Researcher: The target is MLP-like protein 328 (MLP328) from Arabidopsis thaliana: MATSGTYVTEVPLKGSAEKHYKRWRSENHLFPDAIGHHIQGVTIHDGEWDSHGAIKIWNYTCDGKPEVFKERREIDDENMAVTFRGLEGHVMEQLKVYDVIFQFIQKSPDDIICKITMIWEKQNDDMPEPSNYMKFVKSLAADMDDHVLKA

The starting nanobody, numbered sequentially along its chain, is: AVQLQASGGGFVQPGGSLRLSCAASGFTFSYYAMGWFRQAPGKEREFVSAISWSGDSTYYADSVKGRFTISRDNSKNTVYLQMNSLRAEDTATYYCAADEWITYSTPKEYDYWGQGTQVTVSS

Predicted starting complex, target first:
């Protein structure tokens, strides 16, 4: 019986891994304008927009339902990876561990991959696996693609 | 209809090698992650290896790291498992599976499954 697990996928993106990484690492305030049907707001609870260890609160819509999520982020500039560690929110009612890693990897001058790793543990055996949240974060990365290239 | 046709199993002595193939049809192979799982009699099906749709990321169970190599050829819609230094405990039916992402938790999360191919390692 799987009460915990890890999901991994890759999203093909265009342009510069550094610019995509910067968006996710430091520029979350731009998300509502870019992908507002997914993300309605991002606010700083503690720290700065670009700080390792900052705590941010996300207001988003997943499967037609508005939700809130509070995370502490870890920044890994050497690997162009940012980790969002779940602290509070609707998702934490179902999961006691919810960590999402976004890593941006340059494959060629114009092609990148966003590798998404989701590490999770259910609150209890009756909770569903978080496949809907994996679909959601995959769509965030895919839909942000066009808006990084504009910037 | 989706089909995942695993082949390449057989009888081999300890220390020997086998190469499994899994030919896929009925879906867009290049959009899917592929995995290999195995099940010995009386045991639960367990994760062996997985490969991302691009082929750039590969994953292995600790029990097979360094001995098994997963690869894929998207032009042939086929995933492979090269099994070297085989041991008696590798004896199992080996199944290939396909899904939108790689999962370590259970085999049930994969969308499509093949019928499997038997690997028997015995002196």
């Amino acid at each position: 019986m799987a009460t915990s697990g890890t999901y991994v996928t890759e999203v093909p993106l265009k342009g510069s891994a550094e610019k995509h990484y910067k968006r996710w690492r430091s520029e979350n305030h731009l998300f509502p304008d870019a992908i507002g049907h997914h993300i309605q707001g991002v606010t700083i609870h503690d720290g700065e927009w670009d700080s390792h260890g900052a705590i941010k609160i996300w207001n988003y819509t997943c499967d037609g339902k508005p939700e809130v999520f509070k995370e502490r982020r870890e920044i890994d500039d050497e690997n162009m990876a940012v980790t969002f560690r779940g602290l509070e929110g609707h998702v934490m009612e179902q999961l006691k561990v919810y960590d999402v890693i976004f890593q941006f990897i340059q494959k060629s001058p114009d092609d990148i991959i966003c590798k998404i790793t989701m590490i999770w543990e259910k609150q209890n055996d009756d909770m569903p696996e978080p496949s809907n949240y994996m679909k959601f974060v995959k769509s965030l990365a895919a839909d942000m693609d066009d808006h990084v290239l504009k910037a | 209809a989706v089909q995942l046709q695993a082949s390449g199993g057989g009888f081999v002595q300890p220390g020997g090698s086998l190469r499994l193939s899994c030919a896929a049809s009925g879906f867009t192979f290049s959009y899917y992650a592929m995995g290999w799982f195995r099940q010995a009699p009386g045991k639960e099906r367990e994760f062996v290896s997985a490969i991302s749709w691009s082929g750039d990321s590969t994953y292995y169970a600790d029990s097979v790291k360094g001995r098994f190599t997963i690869s894929r050829d998207n032009s042939k819609n086929t995933v492979y498992l090269q099994m070297n230094s085989l041991r008696a405990e590798d004896t199992a039916t080996y199944y290939c599976a396909a899904d939108e992402w790689i999962t370590y938790s259970t085999p049930k999360e994969y969308d499509y499954w093949g019928q499997g191919t038997q690997v028997t390692v015995s002196s």

Modeller: All structures and binding outcomes here are computed predictions, not measurements.

Researcher: What does the first trial, S52→T/Y59→F in CDR2, do?

Modeller: It is predicted to be harmless but no help, so the starting design remains the baseline. T52 keeps serine's hydrogen bond to target E10. F59 still rests against target V8 but lacks the hydroxyl that bonds to target K115. Binder S57 switches its hydrogen bond from target E10 to K115, which may compensate.

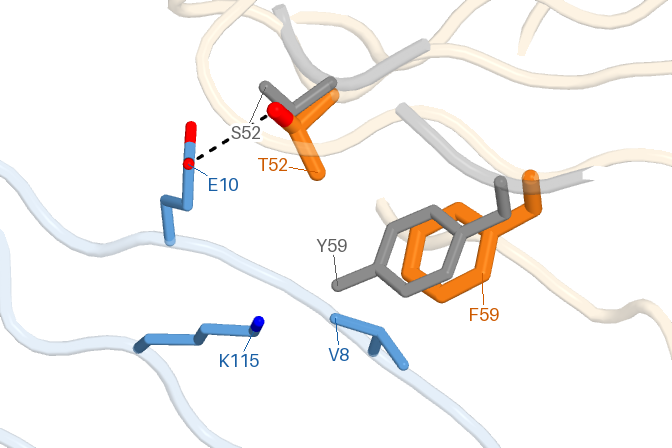
S52→T/Y59→F, with old side chains in gray, new ones in orange, and target V8, E10 and K115 in blue. The close-ups each come from a single predicted structure, whose polar contacts are dashed; the text goes by what most predictions agree on, which may be fewer bonds.

Researcher: What about Y31→D/W101→L, in CDR1 and CDR3?

Modeller: That pair underperforms in silico and is dropped. In the baseline, Y31 has no stable contact, while W101 lies against target strand residues Y7 and T9 and helix residues S131, M134 and K135. The variant cannot be placed reliably, so its contacts are unknown. Leucine may be too small for that patch, though neither replacement is tested alone.

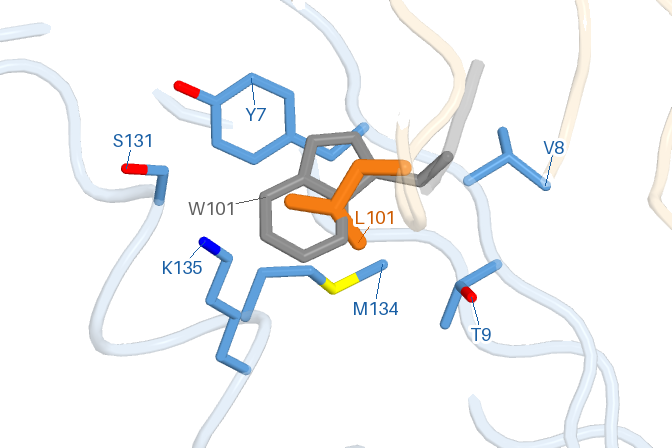
W101→L with target Y7, T9, S131, M134 and K135.

Researcher: And Y31→D/S57→D/W101→Y?

Modeller: It is inferior by the score, and the baseline stands. Again there is no trustworthy pose. Tyrosine offers less ring surface than tryptophan, and D57 would put a negative charge where serine bonds to the acidic target E10. Either could plausibly contribute.

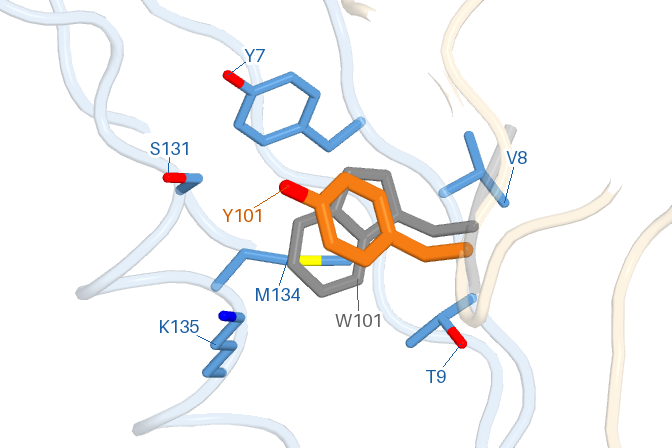
W101→Y with target Y7, T9, S131, M134 and K135.

Researcher: How does Y31→D/W53→Y fare?

Modeller: It slightly outperforms the baseline in silico and takes its place. Binder position 31 has no lasting contact before or after. In CDR2, Y53 lies against target E10 and P12 as tryptophan does, but loses the hydrogen bond to the E10 backbone. These contacts don't explain the small gain.

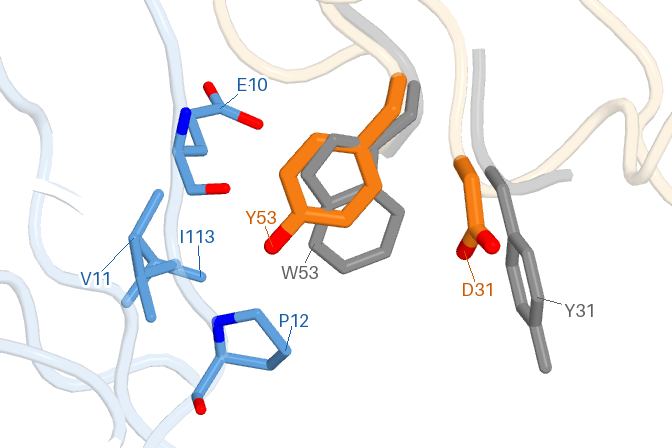
Y31→D/W53→Y with target E10, V11, P12 and I113.

Researcher: What happens with Y53→W/W101→Y/I102→F?

Modeller: This is computed to be strongly unfavorable and is not kept. In the baseline, W101 spans the target's strand and helix, and I102 makes a backbone-to-backbone hydrogen bond with target V8. The variant's placement is too uncertain to assign contacts. Changing both CDR3 neighbours may unseat the loop, but their effects cannot be separated.

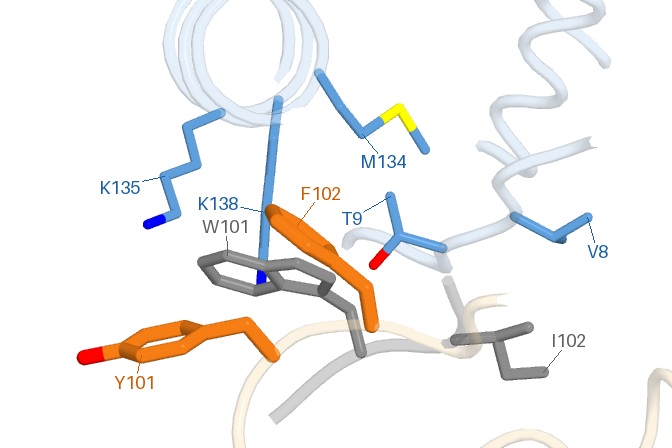
W101→Y/I102→F, with the old binder laid onto the new pose, beside target V8, T9, M134, K135 and K138.

Researcher: And Y53→W/T106→S?

Modeller: The pair is superior by the score and becomes the baseline. W53 regains its hydrogen bond to the backbone of target E10, which tryptophan's ring NH can donate. In CDR3, position 106 trades a hydrogen bond to the backbone of target S4 for one to target E129, while binder W101 loses contact with target T9. Either new bond could underlie the gain.

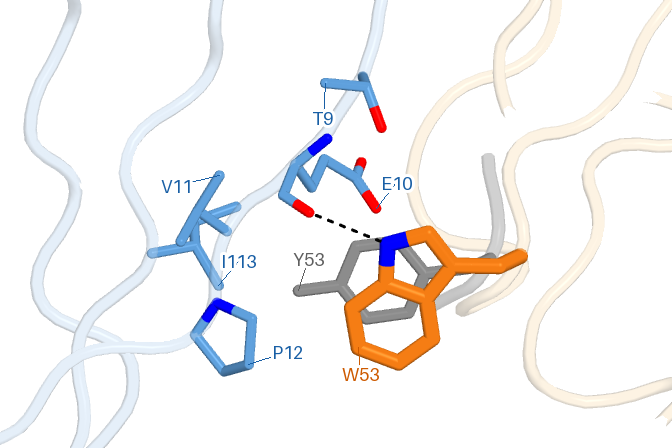
Y53→W with target T9, E10, V11, P12 and I113.

Researcher: What comes of S105→G/S106→T/P107→L, all in CDR3?

Modeller: It outperforms the baseline by a wide margin in silico, and all three replacements carry forward. Position 105 gives up a hydrogen bond to the backbone of target S4, and glycine only grazes target S4 and G5. T106 rests against target W120 in place of serine's bond to target E129, and binder W101 recovers target T9. Neither proline nor leucine at 107 holds a contact. Adding glycine and removing proline both free the backbone, so the loop may settle more comfortably.

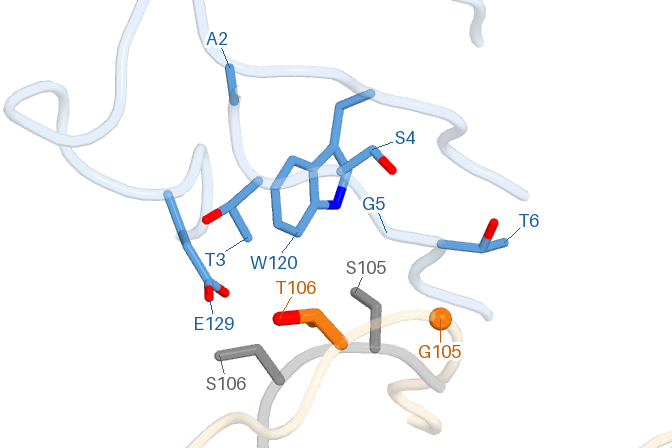
S105→G/S106→T with target S4, G5, W120 and E129.

Researcher: How about D99→E/G105→S/L107→P?

Modeller: That is predicted to be very harmful, so the baseline stays. S105 now presses on target G5, and binder T106 loses target W120. Binder positions 99 and 107 have no consistent contact in either version, so any effect from them is probably indirect, perhaps through the shape of CDR3.

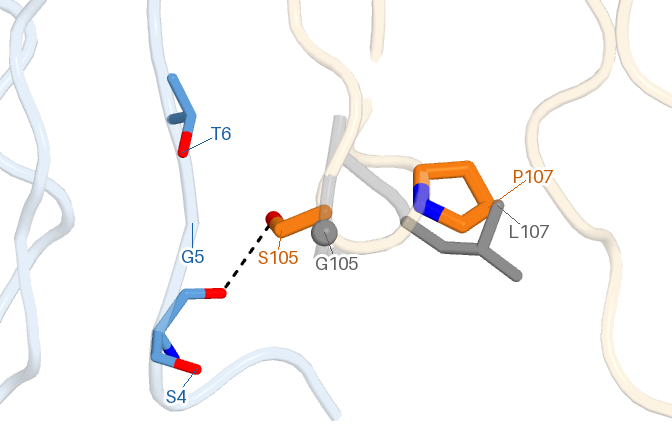
G105→S/L107→P with target S4, G5 and T6.

Researcher: And G105→S/L107→P/K108→Y?

Modeller: It is slightly inferior by the score and is set aside. S105 and P107 only brush the target's N-terminal segment, and Y108 loses lysine's contact with target E129. Binder Y59, W101 and T106 also lose target V8, T9 and W120, respectively. Both trials restoring serine and proline lose the W120 contact, which fits the loop-shape idea. Their penalties differ widely, however, suggesting that D99→E hurts, K108→Y compensates, or both.

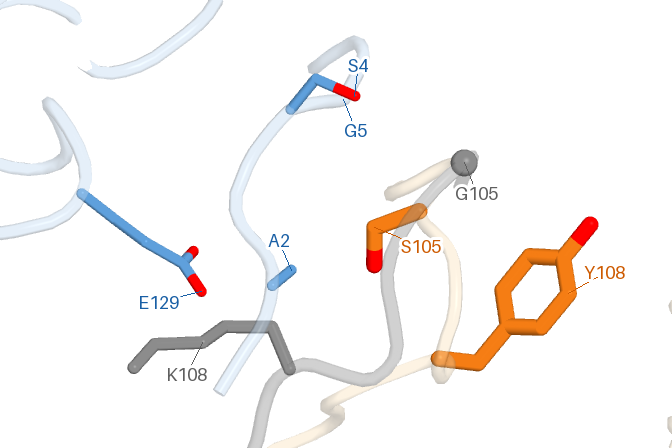
G105→S/K108→Y with target A2, S4, G5 and E129.

Researcher: What does T103→R/Y104→L/L107→F do?

Modeller: It is computed to be favorable and becomes the baseline. R103 keeps threonine's contact with target Y7, adds a hydrogen bond to it, and forms a salt bridge with target E129. Binder T106 also gains packing against E129. L104 preserves both the packing and the backbone hydrogen bond with target T6, while F107 finds no steady partner. A long, positive side chain reaching an acidic loop residue is the likeliest explanation, though arginine is not tested alone.

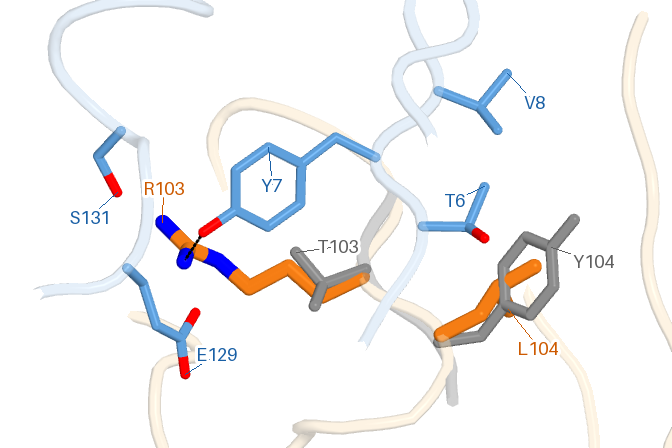
T103→R/Y104→L with target T6, Y7, V8, E129 and S131.

Researcher: What about E100→Y/W101→L?

Modeller: It underperforms severely in silico and is discarded. L101 still reaches target Y7, T9 and M134 but loses tryptophan's contacts with S131, K135 and K138 on the target helix. Y100, like the glutamate it replaces, only skims the surface. Among other shifts, binder T106 loses its hydrogen bond to target E129. Leucine seems unable to cover strand and helix as the broad indole ring does, although E100→Y may share the blame.

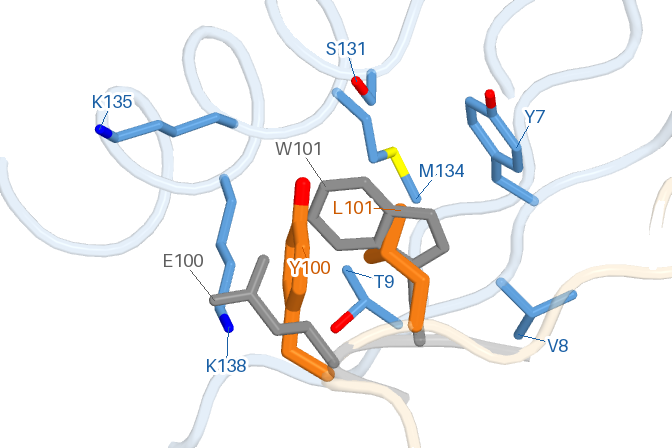
E100→Y/W101→L with target Y7, T9, S131, M134, K135 and K138.

Researcher: How does E109→Q fare on its own?

Modeller: It is about level by the score, leaving the baseline unchanged. E109 in CDR3 sits against target E129, bringing two negative charges together. Glutamine removes that pairing but keeps only a glancing contact. The effects may cancel, or both may be small.

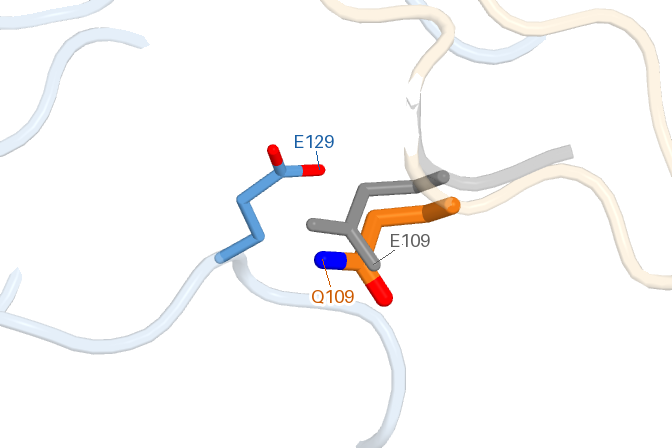
E109→Q beside target E129.

Researcher: And T106→S alone?

Modeller: The replacement is computed to be neutral, and the baseline keeps threonine. Serine retains the contact with target W120 and the hydrogen bond to target E129. Packing against E129 goes, as does the hydrogen bond from binder R103 to target Y7. Threonine's methyl group appears dispensable here, which cautions against crediting position 106 for the earlier gains.

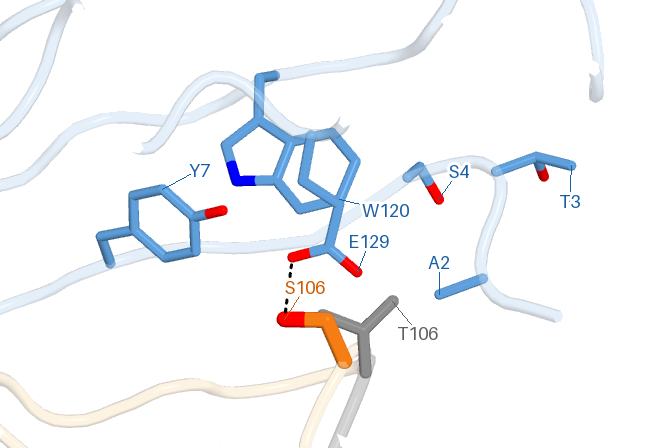
T106→S with target S4, Y7, W120 and E129.

Researcher: What happens with S57→T/T106→S/E109→Q?

Modeller: Together they are predicted to be harmless, without benefit, and are not adopted. T57 keeps the hydrogen bond to target E10 and adds a contact with target K115. S106 and Q109 touch the target as they do separately. Serine and threonine look interchangeable at binder positions 57 and 106, probably because both supply a hydroxyl.

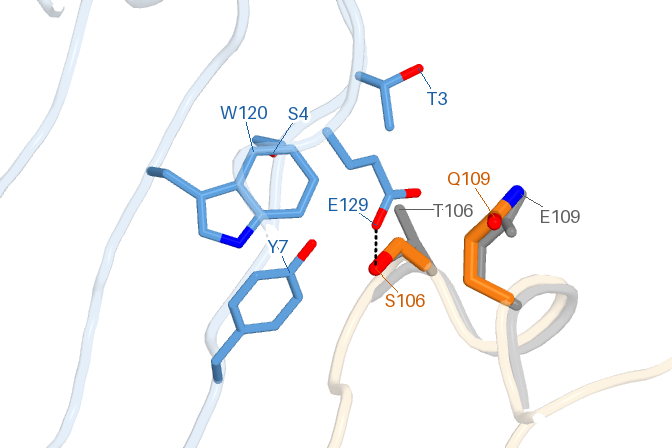
T106→S/E109→Q with target S4, Y7, W120 and E129.

Researcher: Which design is best overall?

Modeller: The baseline from the tenth trial, which is far superior to the start by the score and has a confidently predicted interface. It carries Y31→D/T103→R/Y104→L/S105→G/P107→F, and its sequence is: AVQLQASGGGFVQPGGSLRLSCAASGFTFSDYAMGWFRQAPGKEREFVSAISWSGDSTYYADSVKGRFTISRDNSKNTVYLQMNSLRAEDTATYYCAADEWIRLGTFKEYDYWGQGTQVTVSS

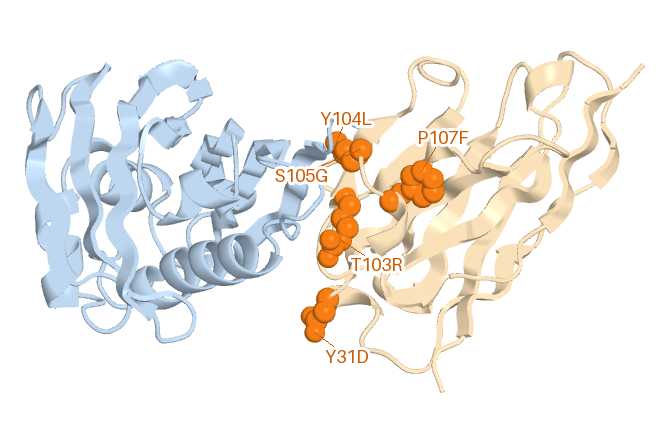
The whole final complex, with the target in pale blue, the binder in pale orange and side chains that differ from the start as orange spheres.

Researcher: So what does this target want from a binder?

Modeller: The predictions favor a CDR3 that pairs its backbone with target V8 and T6 through positions 102 and 104, with W101 bridging that strand and the helix from target S131 to K138. The best design adds a positive R103 reaching target Y7 and E129, and has a small hydroxyl side chain at 106 beside target W120 and E129. Glycine at 105 with leucine or phenylalanine at 107 is also favored, though these gains all come from grouped replacements.

In CDR2, the favored arrangement surrounds target E10 with small hydroxyl side chains at 52, 54 and 57. Binder W53 covers target E10 and P12, D56 pairs with target K107, and an aromatic ring at 59 rests on target V8.

The predictions argue against shrinking W101 or restoring serine 105 together with proline 107, since every variant doing either underperforms. S57→D, D99→E and I102→F also deserve caution, though each appears only alongside other suspect replacements.